# Substitutions in a nanobody against a bacterial acyltransferase

The starting design was a nanobody (VHH) that the model could not place on its target with any confidence. That target was a bacterial 1-acyl-sn-glycerol-3-phosphate acyltransferase, an enzyme of phospholipid synthesis.

Target sequence: MSSFLYLCARFLGKILFKTLFRLEVKGKENLADIGRICIISSNHESYLDPLILGLIFPRRLRYFSKKEMFSIPVLSFLIRQFGAIPIDRDESSSITMRQGVRVIRDGDWLVIFPEGTRSKTRELLAPKEGLGFLHYKTGAPIIPVYISGAGRALPVGAKFIRFTKIKVFIGEKISIGGKDYKYTAEKVMEAIKGLKER

Starting nanobody: QVQLVESGGGSVQAGGSLRLSCAASGYTISNYNMAWFRQAPGKGDERVAVIYAKDGSTNYADSVKGRFTISQDNAKNTVYLQMNSLKPEDTALYYCASRDRSSEFPDFVNWGQGTQVTVSS

The predicted pose of the binder on its target:
């Protein structure tokens, strides 16, 4: 899609979310010293979460989405415009991690939902370890984000949208380093929980 | 189309000087906050210098204060980084970046390809 169509879709989406969901963003100042590469790590309670993040950040965000979501033409078009990267549920986590490293090194910001990616399998890199791996491998800082209210608006599995208030809290960047990927993920989860309590 | 192109990188002995240039096309730099970032091997990005469009004020990372100077030439649509008294720890890939001064978010969104600076001891 052209940059013009993307910008128009973002503008309209921001108006809709501001009016219908009373979308509010806190902590924008925490982006001041973020450079070219970054990982956004957020709680995940709703199908709306990637869209909300894509609307509030000025940079185009990338995120992994199941390949099945790309088989529906209108949905496929929309999620591609918001930076979705198809993954096959049968693909090894090493392939997904290489894609993540490539995306970050190309200068895109990558969204990782650590809660939503840890439930699948222990035979591959766990999603929490994936966050730590990407941070270590790329040097990209992690911005913790908490999304409030999206889980009530459109919970996973729900058929209908409820127009509840949605708040987004952007936390301070995290840069730990080191190969203890689980420790990195735990610190990020603690930071996200801390944003929830505000 | 907005483009930023860095030049002037290279190898230099410790104590030496280099001047980096960032030529902008597709927009007028006087309307943008312009910055230099660097990425040392195996590390994340560090903003080393910024010049603000509003008042021309500048800010520097503590690691480079007194040694580096950011400036711009609006007639040439170009931003410069004068780097003096270079140290081996200044070895990095240096990026030029811009942010619209009216943007709600403080992050930089336009980036160049980078120019390599290598300082040998």
């Amino acid at each position: 899609m052209s940059s013009f169509l993307y910008l128009c879709a973002r503008f309209l989406g921001k108006i809709l979310f501001k009016t219908l969901f009373r979308l509010e963003v806190k902590g924008k100042e925490n982006l001041a010293d973020i450079g070219r590469i970054c990982i956004i790590s957020s709680n995940h309670e709703s199908y709306l979460d990637p869209l909300i993040l894509g609307l509030i950040f000025p940079r185009r965000l990338r995120y992994f989405s199941k390949k099945e979501m790309f088989s529906i033409p209108v949905l496929s078009f929309l999620i591609r415009q918001f930076g979705a990267i198809p993954i096959d549920r049968d693909e090894s986590s090493s392939i997904t991690m290489r894609q993540g490293v490539r995306v970050i090194r190309d200068g895109d910001w990558l969204v990782i939902f650590p809660e939503g990616t840890r439930s699948k399998t222990r035979e591959l890199l766990a999603p929490k370890e994936g966050l730590g791996f990407l941070h270590y491998k790329t040097g990209a800082p992690i911005i913790p984000v908490y999304i409030s209210g999206a889980g009530r608006a459109l919970p996973v599995g729900a058929k209908f949208i409820r127009f509840t208030k949605i708040k987004v809290f952007i936390g301070e960047k995290i840069s730990i380093g080191g190969k203890d990927y689980k420790y990195t993920a735990e610190k990020v989860m603690e930071a996200i929980k801390g944003l929830k309590e505000r | 189309q907005v483009q930023l192109v860095e030049s002037g990188g290279g190898s230099v002995q410790a104590g030496g000087s280099l001047r980096l240039s960032c030529a902008a096309s597709g927009y007028t730099i006087s309307n943008y906050n312009m910055a230099w970032f660097r990425q040392a091997p195996g590390k994340g990005d560090e903003r080393v210098a910024v010049i603000y469009a509003k008042d021309g004020s500048t800010n520097y990372a503590d690691s480079v204060k007194g040694r580096f100077t950011i400036s711009q030439d609006n007639a040439k649509n170009t931003v410069y980084l004068q780097m003096n008294s270079l140290k081996p720890e200044d070895t990095a890939l240096y990026y030029c970046a811009s942010r619209d001064r009216s943007s709600e978010f403080p992050d930089f969104v336009n980036w160049g390809q980078g120019t390599q600076v290598t300082v040998s001891s």

All structures and binding outcomes here are predictions, with no measured affinities behind them. Residues are numbered sequentially along each chain, not by an antibody scheme. Each mutant was made from, and compared with, the best design so far, called the parent.

## F108V/V109P

This mutant shrank Phe108 and put a proline in place of Val109, both in the nanobody's CDR3. Neither old residue had known contacts, since the parent lacked a reliable pose. Predicted affinity decreased. The mutant had no dependable pose either, so contacts could not explain the loss.

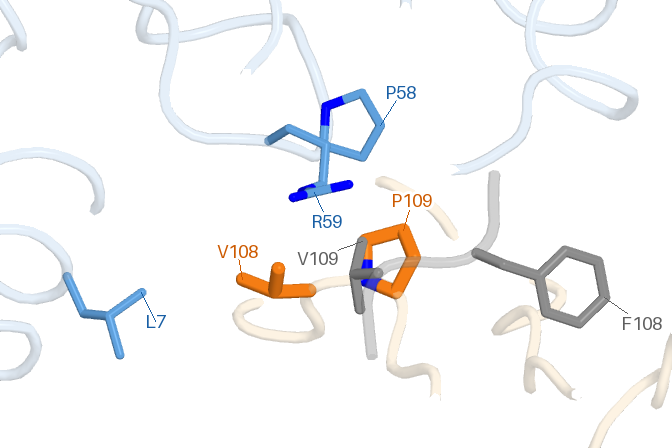
F108V/V109P with target Leu7, Pro58 and Arg59; in the close-ups, old side chains are gray, new ones orange and target residues blue. Here and below, any dashes link polar atoms that lie close in one sampled model; only those that persist from model to model count as bonds in the text.

## V109L

Here CDR3 Val109, still without an assigned partner, was lengthened by one carbon. The model rated binding about the same. The placement remained uncertain, and the starting design stayed the parent.

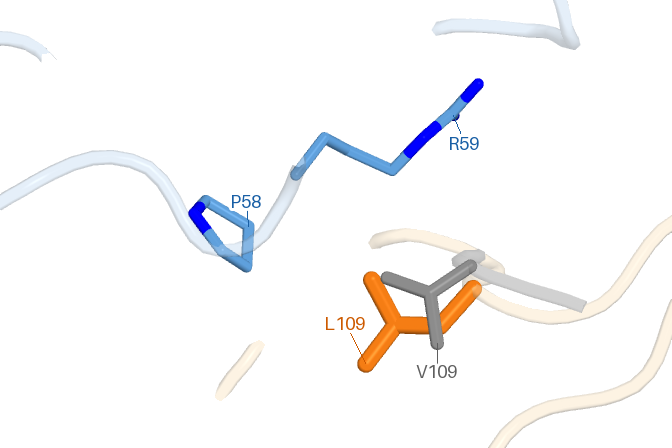
V109L with target Pro58 and Arg59.

## D107K/F108I

These substitutions reversed the charge at CDR3 Asp107 and made Phe108 aliphatic; neither residue had established contacts. By the model, the mutant was less likely to bind. No trustworthy pose emerged to show which change mattered.

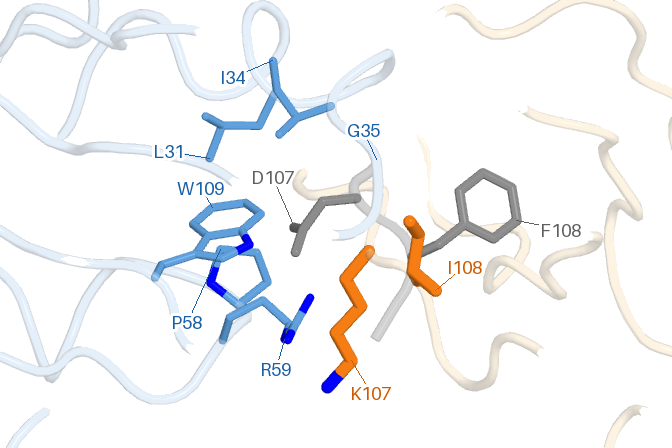
D107K/F108I with target Leu31, Pro58, Arg59 and Trp109.

## E104Q/F105L

Earlier in CDR3, Glu104 lost its charge and Phe105 its aromatic ring. What they had touched was unknown. The pair was predicted to destabilize the complex, and with the pose still unresolved, no structural reason could be given.

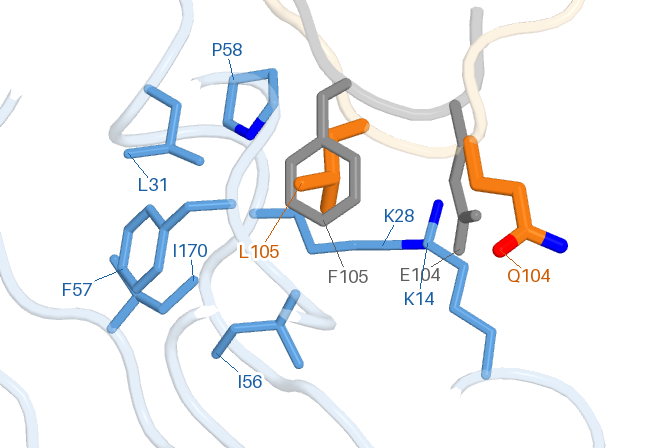
E104Q/F105L with target Lys28, Leu31, Ile56, Phe57 and Pro58.

## T28S/F105W

The nanobody's Thr28, in CDR1, lost a methyl group, while Phe105 became the larger tryptophan. Neither had defined contacts in the parent. The modelled interface improved dramatically, and this mutant became the parent.

There was now a pose to read. Trp105 lay against target Val25, Lys28, Leu31, Ile56, Phe57, Pro58 and Ile170, a mostly hydrophobic patch where helix, strand and loop residues meet. Ser28 made no consistent contact. The broad indole ring plausibly anchored the loop, although the two substitutions were not tested separately.

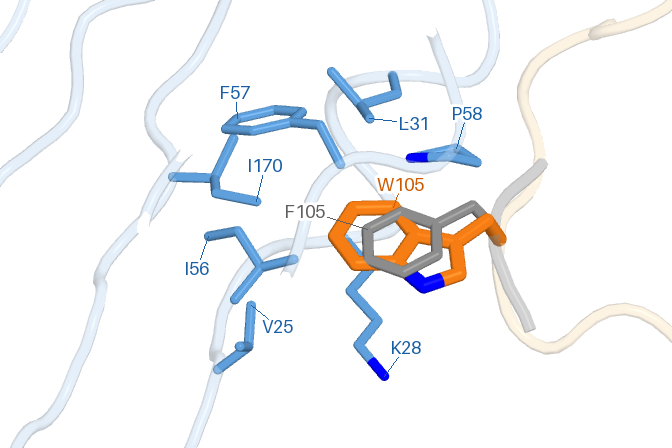
F105W with target Val25, Lys28, Leu31, Ile56, Phe57, Pro58 and Ile170.

## P106F/V109Y

Two CDR3 residues became aromatic: Pro106, which had rested on the target helix at Lys28, Glu29, Leu31 and Ala32, and Val109, which had met loop residues Pro58 and Arg59. Predicted affinity fell sharply. The model could no longer place the nanobody reliably. Losing proline may have loosened the backbone beside Trp105, but the tyrosine could also have been responsible.

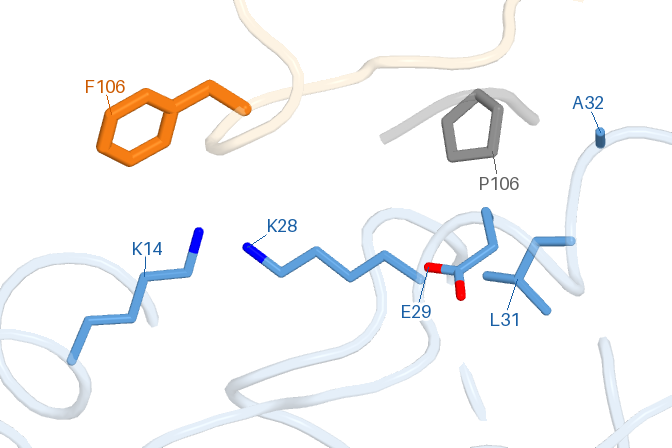
P106F laid onto the parent's pose, with target Lys28, Glu29, Leu31 and Ala32.

## R101S

Arg101 in CDR3 had no persistent contact with the target and was shortened to serine. This was predicted to stabilize the complex, so it was carried forward. Ser101 had no steady partner either, leaving the gain unexplained by contacts. An indirect effect on loop shape or charge was possible.

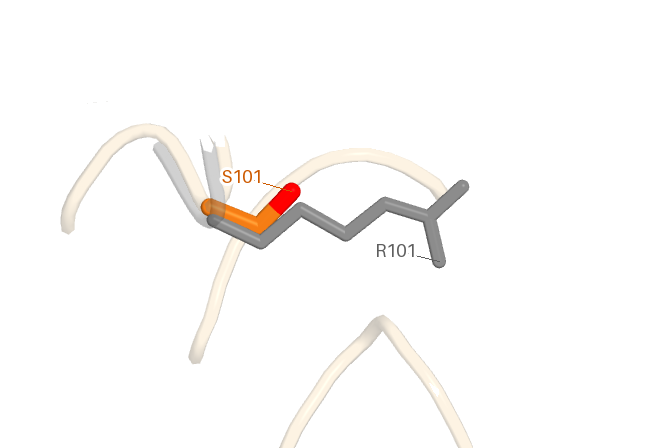
R101S, with no target residue close enough to be drawn.

## W105E/V109Y

Glutamate replaced Trp105, which had covered the hydrophobic patch around target Leu31, Ile56 and Phe57, and tyrosine replaced Val109, which had leaned on Pro58 and Arg59. The mutant was far less likely to bind, by the model, and its pose became uncertain. A carboxylate is costly to bury among nonpolar side chains, which offered a likely reason, though V109Y may have contributed.

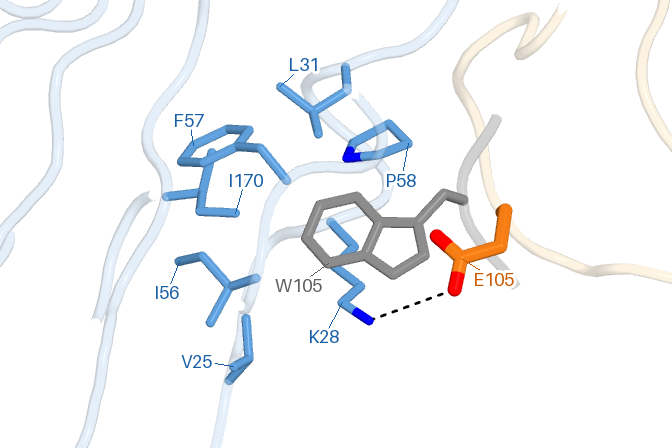
W105E with target Val25, Lys28, Leu31, Ile56, Phe57, Pro58 and Ile170.

## W105I/F108H

This mutant put isoleucine in place of Trp105 on the hydrophobic patch, and histidine in place of Phe108, which had formed a backbone hydrogen bond with target Arg59. The modelled interface deteriorated badly.

Ile105 reached only target Lys28, His108 had no stable contact, and the nanobody shifted. Its Tyr95 moved its hydrogen bond to the backbone of target Arg36, its Arg99 bonded to the backbone of Ala32, and its Asp107 paired with Arg10. Meanwhile, nanobody Asp45 and Pro106 lost their packing on Arg36 and Lys28, respectively. Hydrophobicity alone seemed insufficient at position 105, as isoleucine could not span the patch.

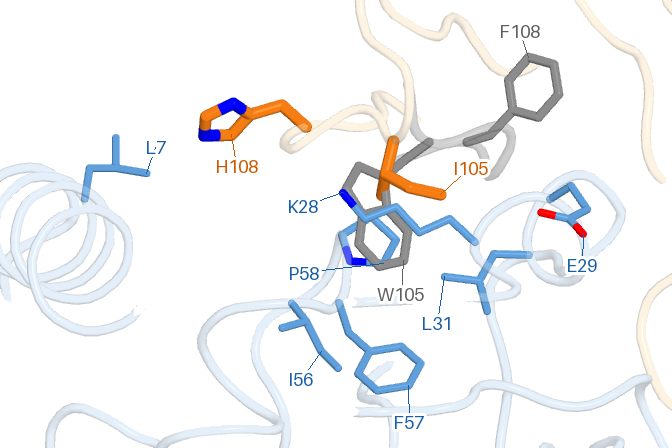
W105I/F108H with target Lys28, Leu31, Ile56, Phe57 and Pro58.

## P106S/V109Y

Pro106, seated on the target helix from Lys28 to Ala32, became a small serine, and Val109, beside target Pro58 and Arg59, became tyrosine. The model predicted a large drop in affinity and gave no firm pose. Serine was unlikely to crowd the helix, so loss of proline's rigidity was one candidate cause. V109Y was another, having appeared in every mutant so far that lost the pose.

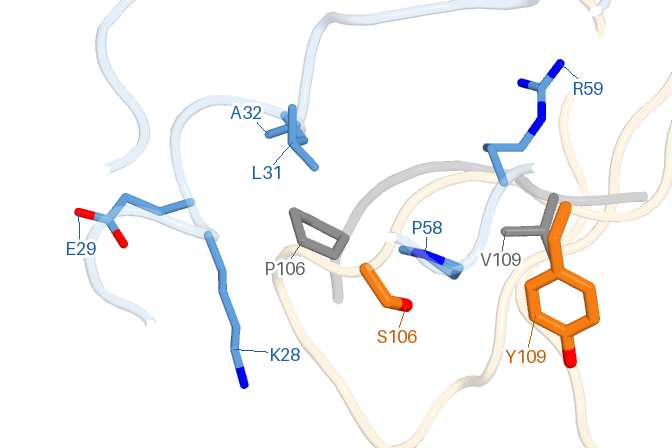
P106S/V109Y laid onto the parent's pose, with target Lys28, Glu29, Leu31, Ala32, Pro58 and Arg59.

## D107I/V109P

The nanobody's Asp107 had been lying against target Leu31 and Trp109, while its own Val109 contacted Pro58 and Arg59. They became isoleucine and proline. Predicted affinity increased, and both substitutions passed into the new parent.

Ile107 kept the old partners and added target Pro58 and Arg59, whereas Pro109 only grazed those two. Framework Gly44 gained a backbone-to-backbone hydrogen bond with target Gly139, and Pro106 lost contact with Glu29. Isoleucine probably suited the nonpolar surroundings better than a carboxylate, and proline may have stiffened the loop, but their shares could not be separated.

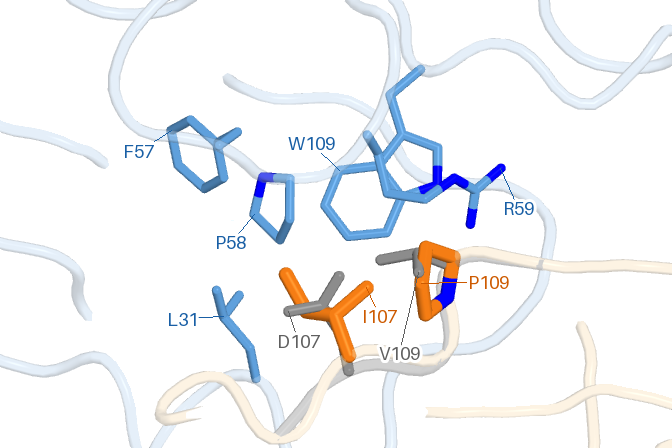
D107I/V109P with target Leu31, Phe57, Pro58, Arg59 and Trp109.

## E104W/F108Y

Glu104, which had formed a salt bridge with target Lys28, became tryptophan. Phe108, by now only brushing Arg59, gained a hydroxyl. Together they were predicted to destabilize the complex severely. Trp104 packed against Lys28 but could not pair with its charge, and Tyr108 made only glancing contact with Ala32 and Arg59. The missing salt bridge was the most visible explanation, though F108Y was not cleared.

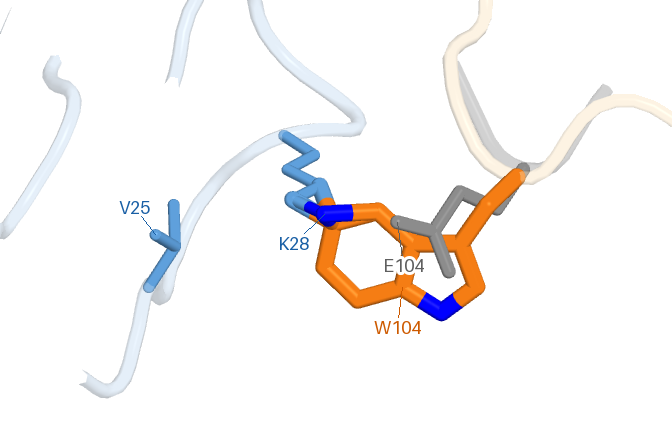
E104W with target Val25 and Lys28.

## E104Y/W105Y

Tyrosines replaced both Glu104, the salt-bridge partner of target Lys28, and Trp105 on the hydrophobic patch. The modelled interface deteriorated.

Tyr104 packed on Lys28 and hydrogen-bonded to it. Tyr105 retained target Lys28, Ile56 and Pro58 and bonded to the Ile56 backbone, but lost Leu31, Phe57 and Ile170. The tyrosines appeared to be partial substitutes, with hydrogen bonds that did not repay the lost charge pair and packing.

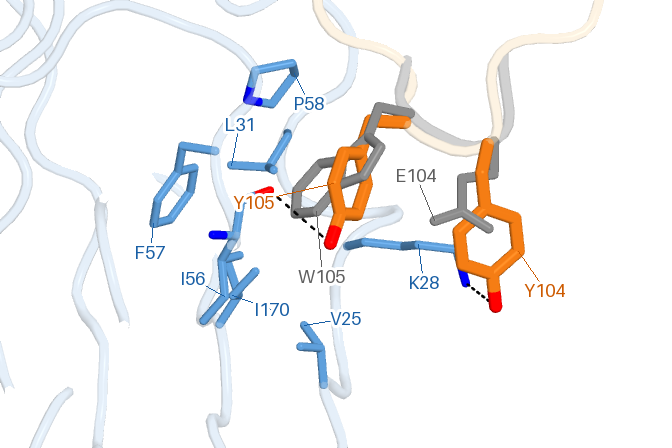
E104Y/W105Y with target Lys28, Leu31, Ile56, Phe57, Pro58 and Ile170.

## P106Y/I107L

Pro106 had sat against target Lys28, Leu31 and Ala32, and Ile107 against Leu31, Pro58, Arg59 and Trp109. They were changed to tyrosine and leucine. By the model, binding became much less likely, and no reliable pose remained. Leucine was the more conservative change, so suspicion fell mainly on the loss of proline, this time without V109Y present.

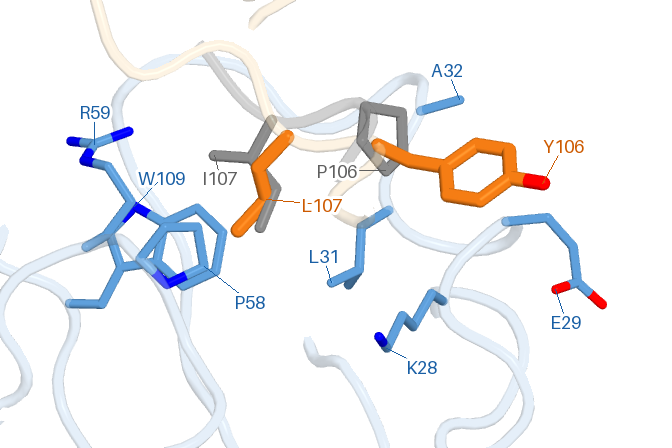
P106Y/I107L with target Lys28, Leu31, Ala32, Pro58, Arg59 and Trp109.

## P106W

Tryptophan was the only substitution here, replacing Pro106 against target Lys28, Leu31 and Ala32. Predicted affinity decreased steeply. Trp106 touched Lys28, Glu29 and Ala32 but no longer Leu31. This isolated position 106 as sensitive. Since small and large replacements had all appeared in poor mutants, proline's backbone constraint and close fit probably mattered more than side-chain area.

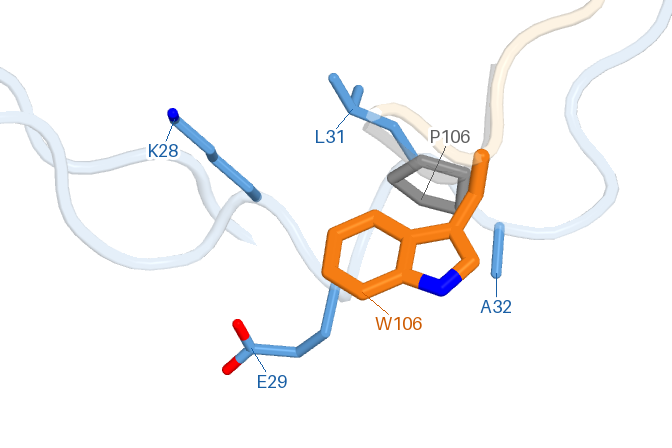
P106W with target Lys28, Glu29, Leu31 and Ala32.

## W105A/F108E

Alanine removed the ring with which Trp105 had covered the hydrophobic patch, and glutamate replaced Phe108, which had lightly touched target Arg59. The result was a much poorer modelled interface.

Ala105 contacted only target Lys28, Glu108 lay on Pro58, and the pose moved. Framework Phe37 gained packing on target Asp33 and Ile34, and Arg47 on Asp33. However, the salt bridges from Arg47 to Asp33 and from Glu104 to Lys28 were lost, as was Tyr95's hydrogen bond to Arg36. As with isoleucine, leaving the patch uncovered probably let the nanobody slide.

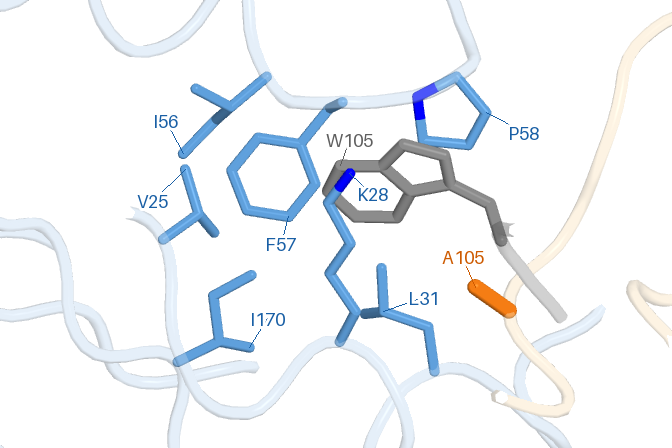
W105A with target Val25, Lys28, Leu31, Ile56, Phe57, Pro58 and Ile170.

## The final design

The best design carried T28S/R101S/F105W/D107I/V109P. It had a confidently modelled interface and was predicted to bind far better than the start.

Final nanobody: QVQLVESGGGSVQAGGSLRLSCAASGYSISNYNMAWFRQAPGKGDERVAVIYAKDGSTNYADSVKGRFTISQDNAKNTVYLQMNSLKPEDTALYYCASRDSSSEWPIFPNWGQGTQVTVSS

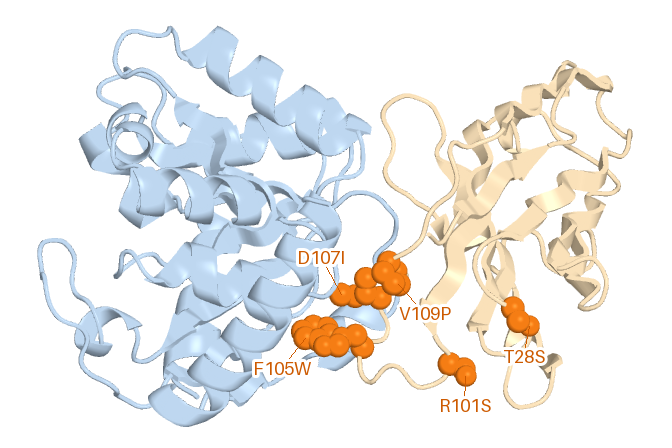
The final complex, with the target pale blue, the nanobody pale orange and side chains that differ from the start as orange spheres.

## What this target wants from a binder

The predictions favored a short CDR3 stretch with four distinct jobs. Position 104 did best with an acid to pair with target Lys28. Position 105 favored a broad aromatic, tryptophan among those tried, spanning Lys28, Leu31, Ile56, Phe57, Pro58 and Ile170. Position 106 favored proline against the helix at Lys28, Leu31 and Ala32. At 107, a nonpolar isoleucine fitted among target Leu31, Pro58, Arg59 and Trp109. Only the preference at 106 was confirmed by a single substitution.

The framework supplied the rest of the modelled interface, mostly along the target loop from Asp33 to Ile37. Nanobody Arg47 formed a salt bridge with Asp33, Gln39 and Tyr95 hydrogen-bonded to Arg36, and Asp45 bonded to the backbone of Arg36 and Ile37. Nanobody Phe37 packed on Gly35, Trp111 covered Gly35 and Arg36, and Gly44 paired its backbone with Gly139. These framework residues were never varied, so their importance was inferred from the structure alone.

The predictions argued against replacing Pro106, putting a smaller or charged residue at 105, or giving up the charge at 104. Tyrosine at 109 and changes to Phe108 also appeared only in poorer mutants, though always alongside other substitutions. New hydrogen bonds and salt bridges did not rescue the designs that gave up coverage of the hydrophobic patch.